The target is a DUF1659 domain-containing protein from Aneurinibacillus.

Target sequence, possibly a single domain of the protein: MSIVTAPESAQLVLVLQDGVDVKGNPRIKRRKLGPIRAAASSQEVYDTASAIASLQSLSFLRAEQVVQTQIEQG

Starting nanobody (VHH), numbered sequentially along the chain: QVQLQESGGGLVQAGGSLRLTCALSERISRSSYLGWFRQPPGKEREFVASLLSANDNQHYTDSVKGRFTISRDNAENTLYLQMNSLKTEDTAVYYCAAILNLLDGDNPTYDYWGQGTQVTVSS

Folding the sequences together gives this model.
Amino acid sequence: MSIVTAPESAQLVLVLQDGVDVKGNPRIKRRKLGPIRAAASSQEVYDTASAIASLQSLSFLRAEQVVQTQIEQG
Amino acid sequence: QVQLQESGGGLVQAGGSLRLTCALSERISRSSYLGWFRQPPGKEREFVASLLSANDNQHYTDSVKGRFTISRDNAENTLYLQMNSLKTEDTAVYYCAAILNLLDGDNPTYDYWGQGTQVTVSS
């Protein structure tokens, strides 16, 4: 018996800073940019996110790739 | 356990300059968010300046823009506040503070604080 996994989907998320609040804490905003290949390399993900971040005024903090993996008995 | 230690405070005449230093016991990473705060006599602690380590993006309270500069030195694990054109209303205890890792959470707050260094600006 073997367990089989395969990535089913991946979501690209742009994490931004929208200034600071009145107490000086950074305000964090997350934008879901849409599906990407689950097998996309970290460099491809970063390059895509960075390009999109350059089209808007909020400070770019990082890209996140959220991968949902289906795990089943094969 | 993270420790922050301020130094560089003192007595200075209006129009003068001081450079505050904050030594951190933990390595400053690209995920770190660093800040300076101050507590004037008889008032609540207030935000002065902040810096994102990853890209040096900086924020300042309006009353210090153009006079104060926040900066850091990762090799020395040190945060700085250069204070120029000092005014008597800048008199306060100055604190450095840190969020060591911005990777978690939507509402980050400063987790670590120094003990403070006194800055007194005389007319």

All structures and effects described here come from computational prediction and assessment of the interface, not from measurement.

## Candidate 1: I99Y

The CDR3 mutation I99Y ranks lower than the starting design, which remains the reference. The binder's Ile99 rests against target Pro26, whereas the tyrosine variant cannot be placed reliably on the target. The site may suit a compact aliphatic side chain better than a long aromatic one.

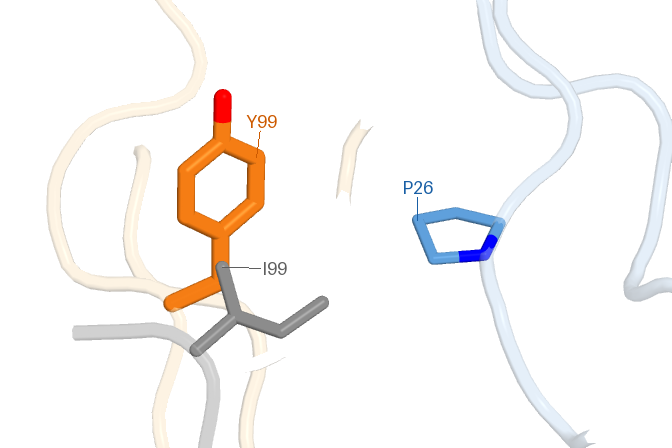
I99Y beside target Pro26, with the old side chain in gray, the new one in orange and the target in blue. The close-ups each come from a single predicted structure, whose polar contacts are dashed; the text follows the consensus of the predictions, so the two can differ.

## Candidate 2: Y33N and Y110L

Pairing Y33N in CDR1 with Y110L in CDR3 is predicted to weaken binding. In the reference, Tyr33 hydrogen-bonds to target Gln17 and lies against both Gln17 and Pro26, while Tyr110 bonds to the backbone of target Gly24. Asparagine lacks the ring and leucine the hydroxyl, but no dependable binding mode emerges to show which loss matters.

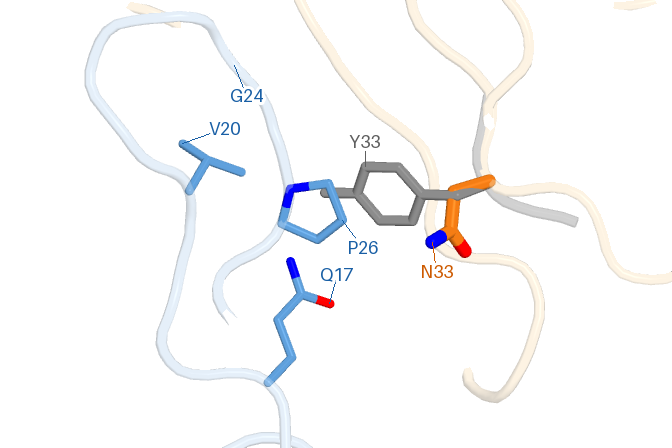
Y33N laid onto the earlier design's pose, with target Gln17, Val20, Gly24 and Pro26.

## Candidate 3: N55D and T109R

With N55D in CDR2 and T109R in CDR3, the design ranks higher and becomes the reference. The binder's Asn55 only grazes target Phe60, and Asp55 has no consistent partner in this model. Arg109 lies against target Asn25, as the threonine does. These contacts do not explain the gain, and both mutations are carried forward.

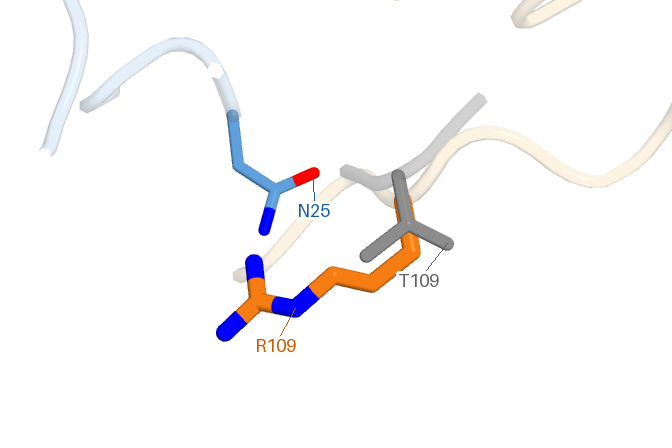
T109R next to target Asn25.

## Candidate 4: S50D

S50D, in CDR2, is predicted to destabilize the complex severely. The binder's small Ser50 sits at the edge of target Val20, and with aspartate the model finds no convincing arrangement. A plausible cause is the cost of stripping water from a carboxylate beside a hydrophobic side chain that offers nothing in return.

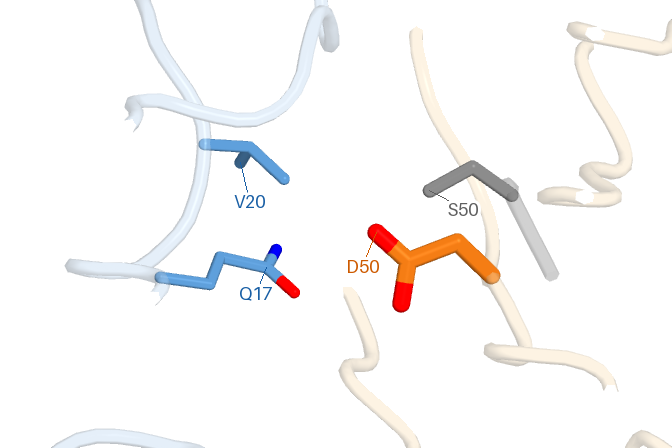
S50D with target Gln17 and Val20.

## Candidate 5: L103Q and Y110T

The CDR3 pair L103Q and Y110T ranks far below the reference. There, Leu103 nestles against target Leu61 and Arg62, while Tyr110 now only skims target Gly24 and Asn25. The variant's placement is too uncertain to read. A polar amide probably suits the target leucine poorly, although the lost tyrosine may also contribute.

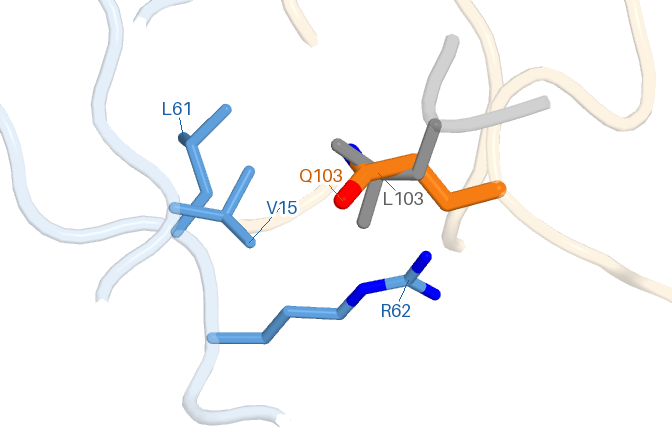
L103Q laid onto the earlier design's pose, with target Val15, Leu61 and Arg62.

## Candidate 6: D104R

Reversing a CDR3 charge with D104R is predicted to strengthen binding, and this candidate becomes the reference. Asp104 has no lasting contact, and Arg104 merely brushes target Arg62. The larger changes are nearby: the binder's Asp106 gains a salt bridge to target Arg62, while also approaching the like-charged target Glu64, and Leu103 gives up its packing against Arg62. The benefit therefore appears indirect, perhaps arising from a loop arrangement that favors the new ion pair.

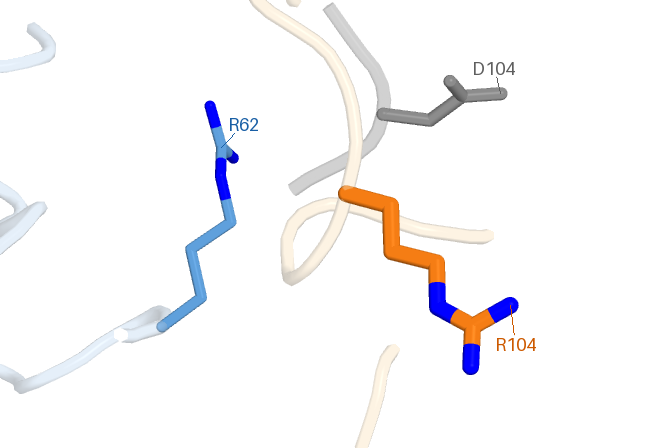
D104R near target Arg62, with the old binder laid onto the new pose.

## Candidate 7: Y33L and R104S

Y33L with R104S ranks lower. Leu33 still covers target Pro26 but loses the tyrosine's hydrogen bond and packing with target Gln17, and Ser104 makes no regular contact. The binder's Asp106 loses its salt bridges to target Arg30 and Arg62, and Gly105 its backbone bond to Arg62. Added packing by Phe47, Leu52 and Leu103 of the binder apparently cannot replace these polar interactions.

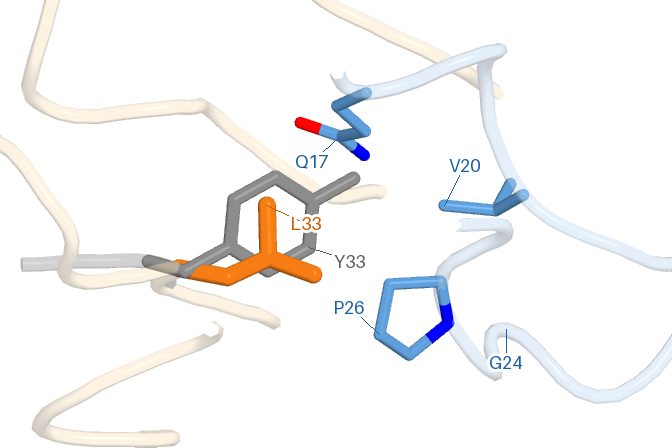
Y33L among target Gln17, Val20, Gly24 and Pro26.

## Candidate 8: R30S and G105S

R30S in CDR1 and G105S in CDR3 leave the ranking about the same, so neither is retained. Binder position 30 has no persistent contact as arginine or serine. Ser105 keeps the glycine's hydrogen bond to target Arg62, which is made through the backbone and so need not depend on a side chain.

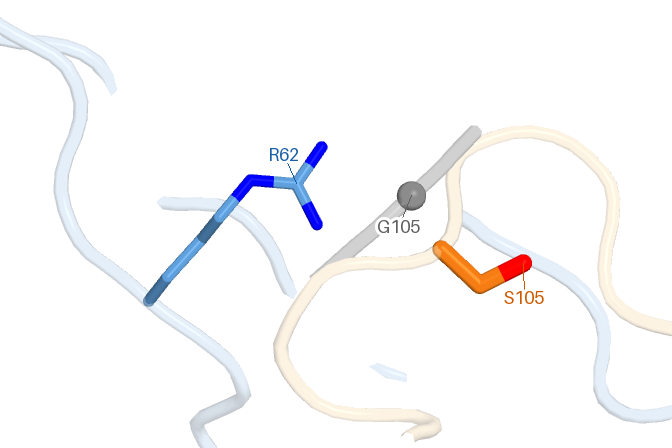
G105S alongside target Arg62.

## Candidate 9: D55N and L103R

Together, D55N and L103R are predicted to weaken binding greatly. In the current reference Asp55 hydrogen-bonds to target Ser59, which Asn55 scarcely reaches. Arg103 preserves the backbone bond to target Arg62 but loses the leucine's packing against target Leu61. The binder's Gly105 and Asp106 also release Arg62, and Leu102 leaves target Pro26, though Leu52 and Tyr110 gain contacts. As with L103Q, losing hydrophobic surface at position 103 is a likely cause, but neither candidate isolates it.

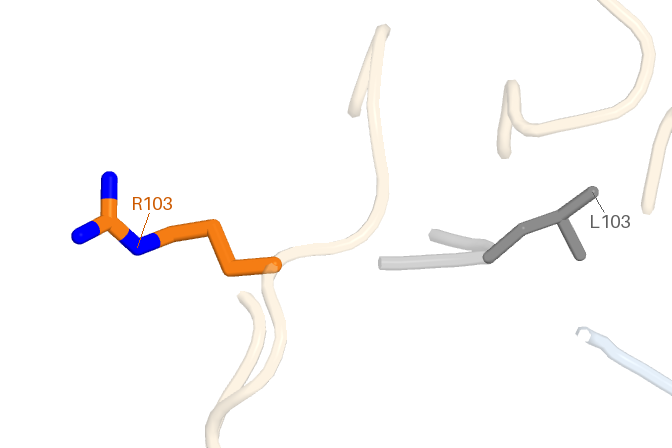
L103R, with the old binder laid onto the new pose and no target residue near enough to draw.

## Candidate 10: H59F

The CDR2 mutation H59F ranks level with the reference, and histidine stays. Both rings lie over target Gly19 and Val20, and phenylalanine also reaches target Gln17. This position seems to supply a flat packing surface, with little dependence on the polar atoms of histidine.

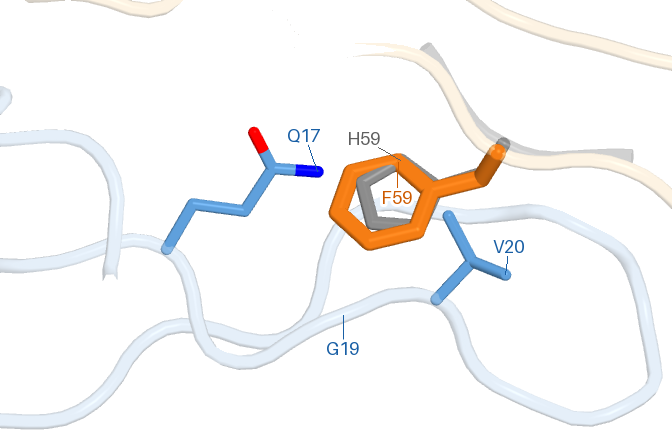
H59F against target Gln17, Gly19 and Val20.

## Candidate 11: Y33S and Y110F

Combining Y33S with Y110F is predicted to destabilize the complex markedly. Ser33 keeps none of the tyrosine's contacts with target Gln17 and Pro26, whereas Phe110 skims target Gly24 and Asn25 just as Tyr110 does. Other contacts shift, with the binder's Leu52 replacing Leu103 against target Leu61. The direct losses point to position 33, although the second mutation cannot be excluded.

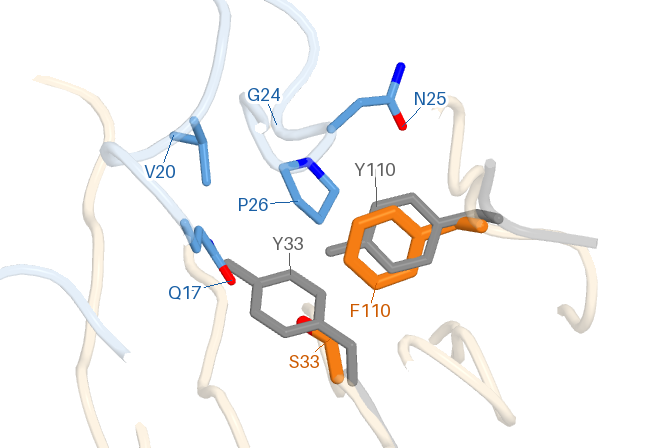
Y33S and Y110F with target Gln17, Val20, Gly24, Asn25 and Pro26.

## Candidate 12: R104K and G105N

R104K and G105N have little effect on predicted binding, and the reference stands. Lys104 retains the positive charge and the glancing contact with target Arg62. Asn105 lightly meets target Ile28 and Arg62 but lacks the glycine's backbone hydrogen bond, which suggests that this bond is dispensable when the surrounding contacts hold.

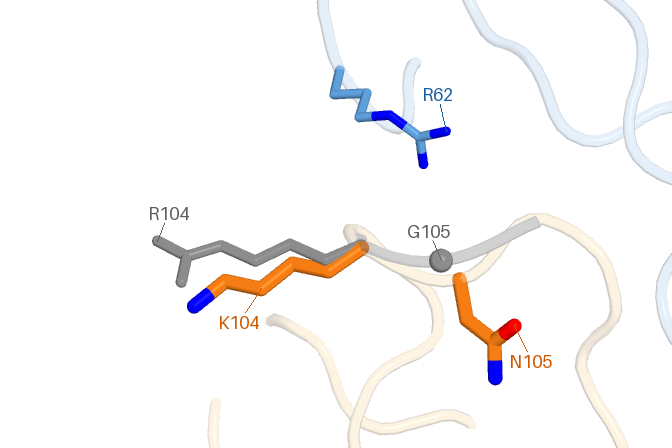
G105N and R104K near target Arg62.

## Candidate 13: G105Y and P108L

The candidate carrying G105Y and P108L ranks about the same as the reference and is not adopted. Leu108 covers target Pro26 and Ile28 as the proline does, consistent with a nonpolar patch that accepts either shape. Tyr105 loses the backbone bond to target Arg62. Possible compensation comes from new packing by the binder's Phe47, Leu52 and Asp106, and from Asp106 no longer lying close to target Glu64.

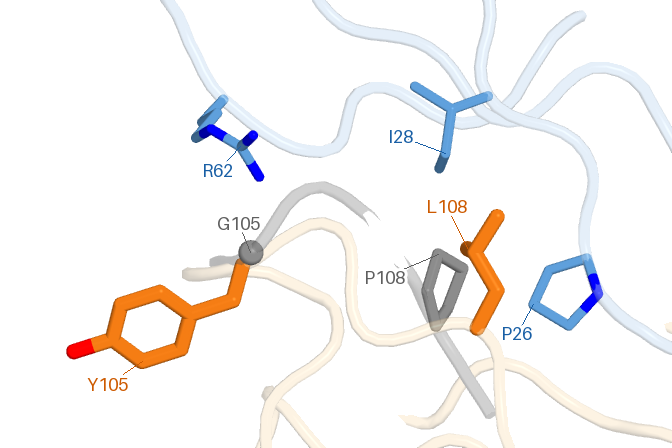
P108L and G105Y with target Pro26, Ile28 and Arg62.

## Candidate 14: S32N and G105S

S32N in CDR1, together with G105S, is predicted to stabilize the complex, and both enter the reference. Neither serine nor asparagine at binder position 32 engages the target consistently, and Ser105 keeps the existing backbone bond to target Arg62. Because G105S brings no gain alongside R30S, S32N or the combination may be responsible, but the contacts reveal no mechanism.

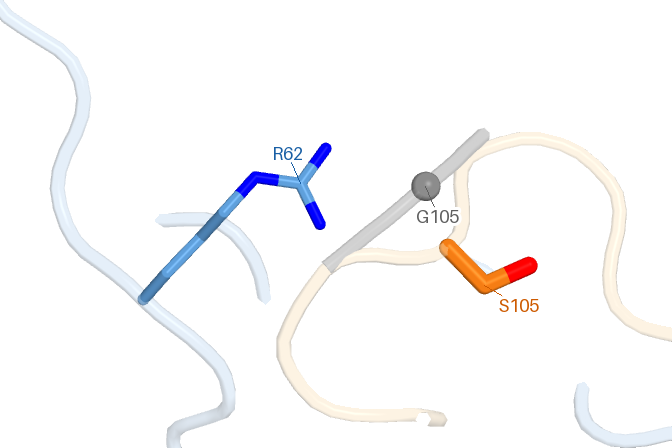
G105S beside target Arg62.

## Candidate 15: S50G and L52R

The CDR2 mutations S50G and L52R rank lower. Gly50 gives up the serine's faint contact with target Val20. Arg52 forms hydrogen bonds to target Gln17 and Ser59, which Leu52 only brushes, but the binder's Tyr33 loses its hold on Gln17 and Asp55 its bond to Ser59. The arginine seems to compete for partners that are already satisfied, so its new bonds come at the expense of existing ones.

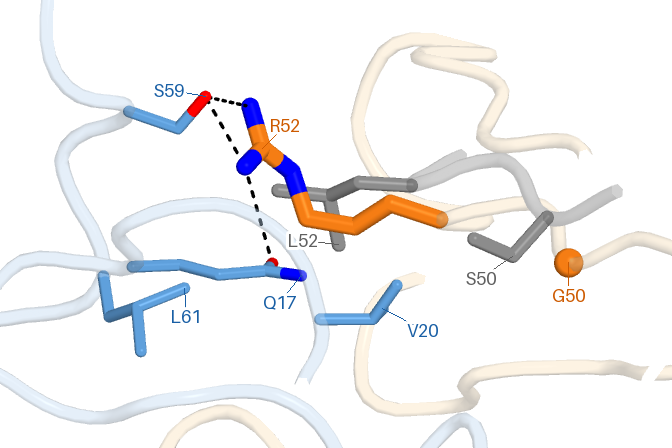
L52R and S50G with target Gln17, Val20, Ser59 and Leu61.

## Candidate 16: S53V and L102M

Introducing S53V in CDR2 and L102M in CDR3 is predicted to strengthen binding, giving a new reference. Binder position 53 has no stable contact before or after. Met102 keeps the leucine's packing against target Pro26 and Leu61 and extends it to Gln17. Its longer, flexible side chain may fit this surface better, though the valine could equally act indirectly through the shape of CDR2.

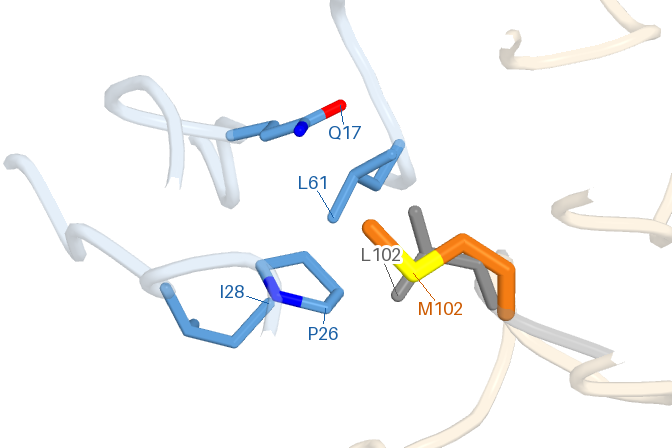
L102M among target Gln17, Pro26, Ile28 and Leu61.

## Candidate 17: S31G and M102L

S31G in CDR1 with the reversion M102L leaves predicted binding essentially unchanged, and the reference is kept. Binder position 31 makes no regular contact in either form. Leu102 loses target Gln17 while retaining Pro26 and Leu61. Unless the glycine offsets a loss, methionine's extra contact is worth little, which cautions against crediting it with the preceding gain.

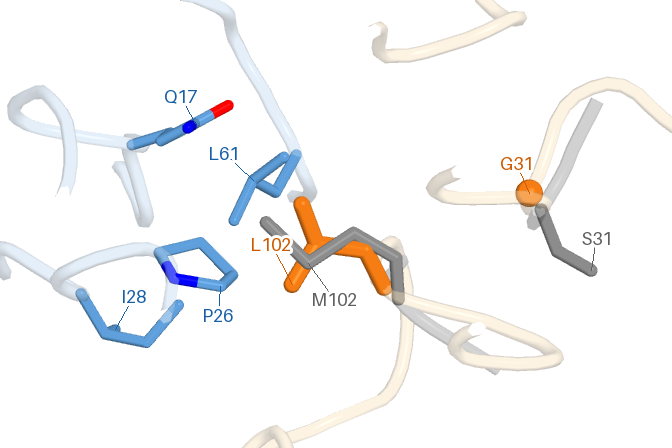
M102L and S31G with target Gln17, Pro26, Ile28 and Leu61.

## The resulting design

The best design is candidate 16, which carries S32N, S53V, N55D, L102M, D104R, G105S and T109R. It ranks far higher than the starting nanobody, and its interface is predicted with confidence.

Final sequence: QVQLQESGGGLVQAGGSLRLTCALSERISRSNYLGWFRQPPGKEREFVASLLVADDNQHYTDSVKGRFTISRDNAENTLYLQMNSLKTEDTAVYYCAAILNMLRSDNPRYDYWGQGTQVTVSS

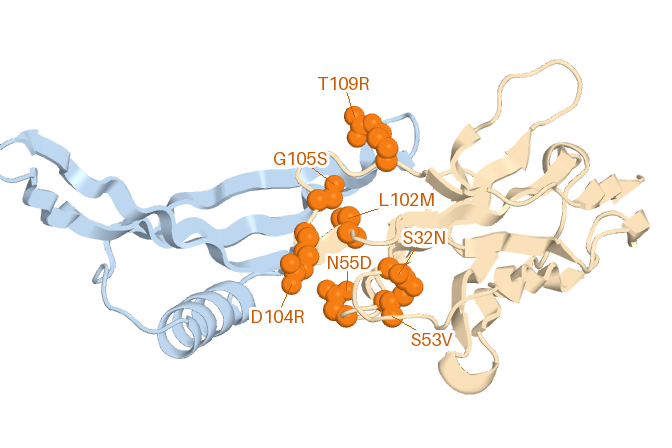
The final complex, with the target in pale blue, the binder in pale orange and the side chains that differ from the start as orange spheres.

The predictions favor a binder that covers target Pro26, Ile28 and Leu61 with nonpolar CDR3 side chains: isoleucine at 99, methionine or leucine at 102, leucine at 103, and proline or leucine at 108. They also favor Tyr33, which combines packing with a hydrogen bond to target Gln17; every candidate replacing it ranks lower, although each carries a second mutation. The binder's framework Phe47 and a histidine or phenylalanine ring at 59 cover target Val20.

Around this core, the preferred models pair binder Asp106 with target Arg30 and Arg62, and binder Asp55 and Asn57 with target Ser59. Arginine is favored over aspartate at binder position 104, where lysine appears comparable, and position 105 tolerates varied side chains. The predictions argue against tyrosine at 99, aspartate at 50 and, less directly, polar or charged residues at 103 or an arginine at 52 that displaces established hydrogen bonds.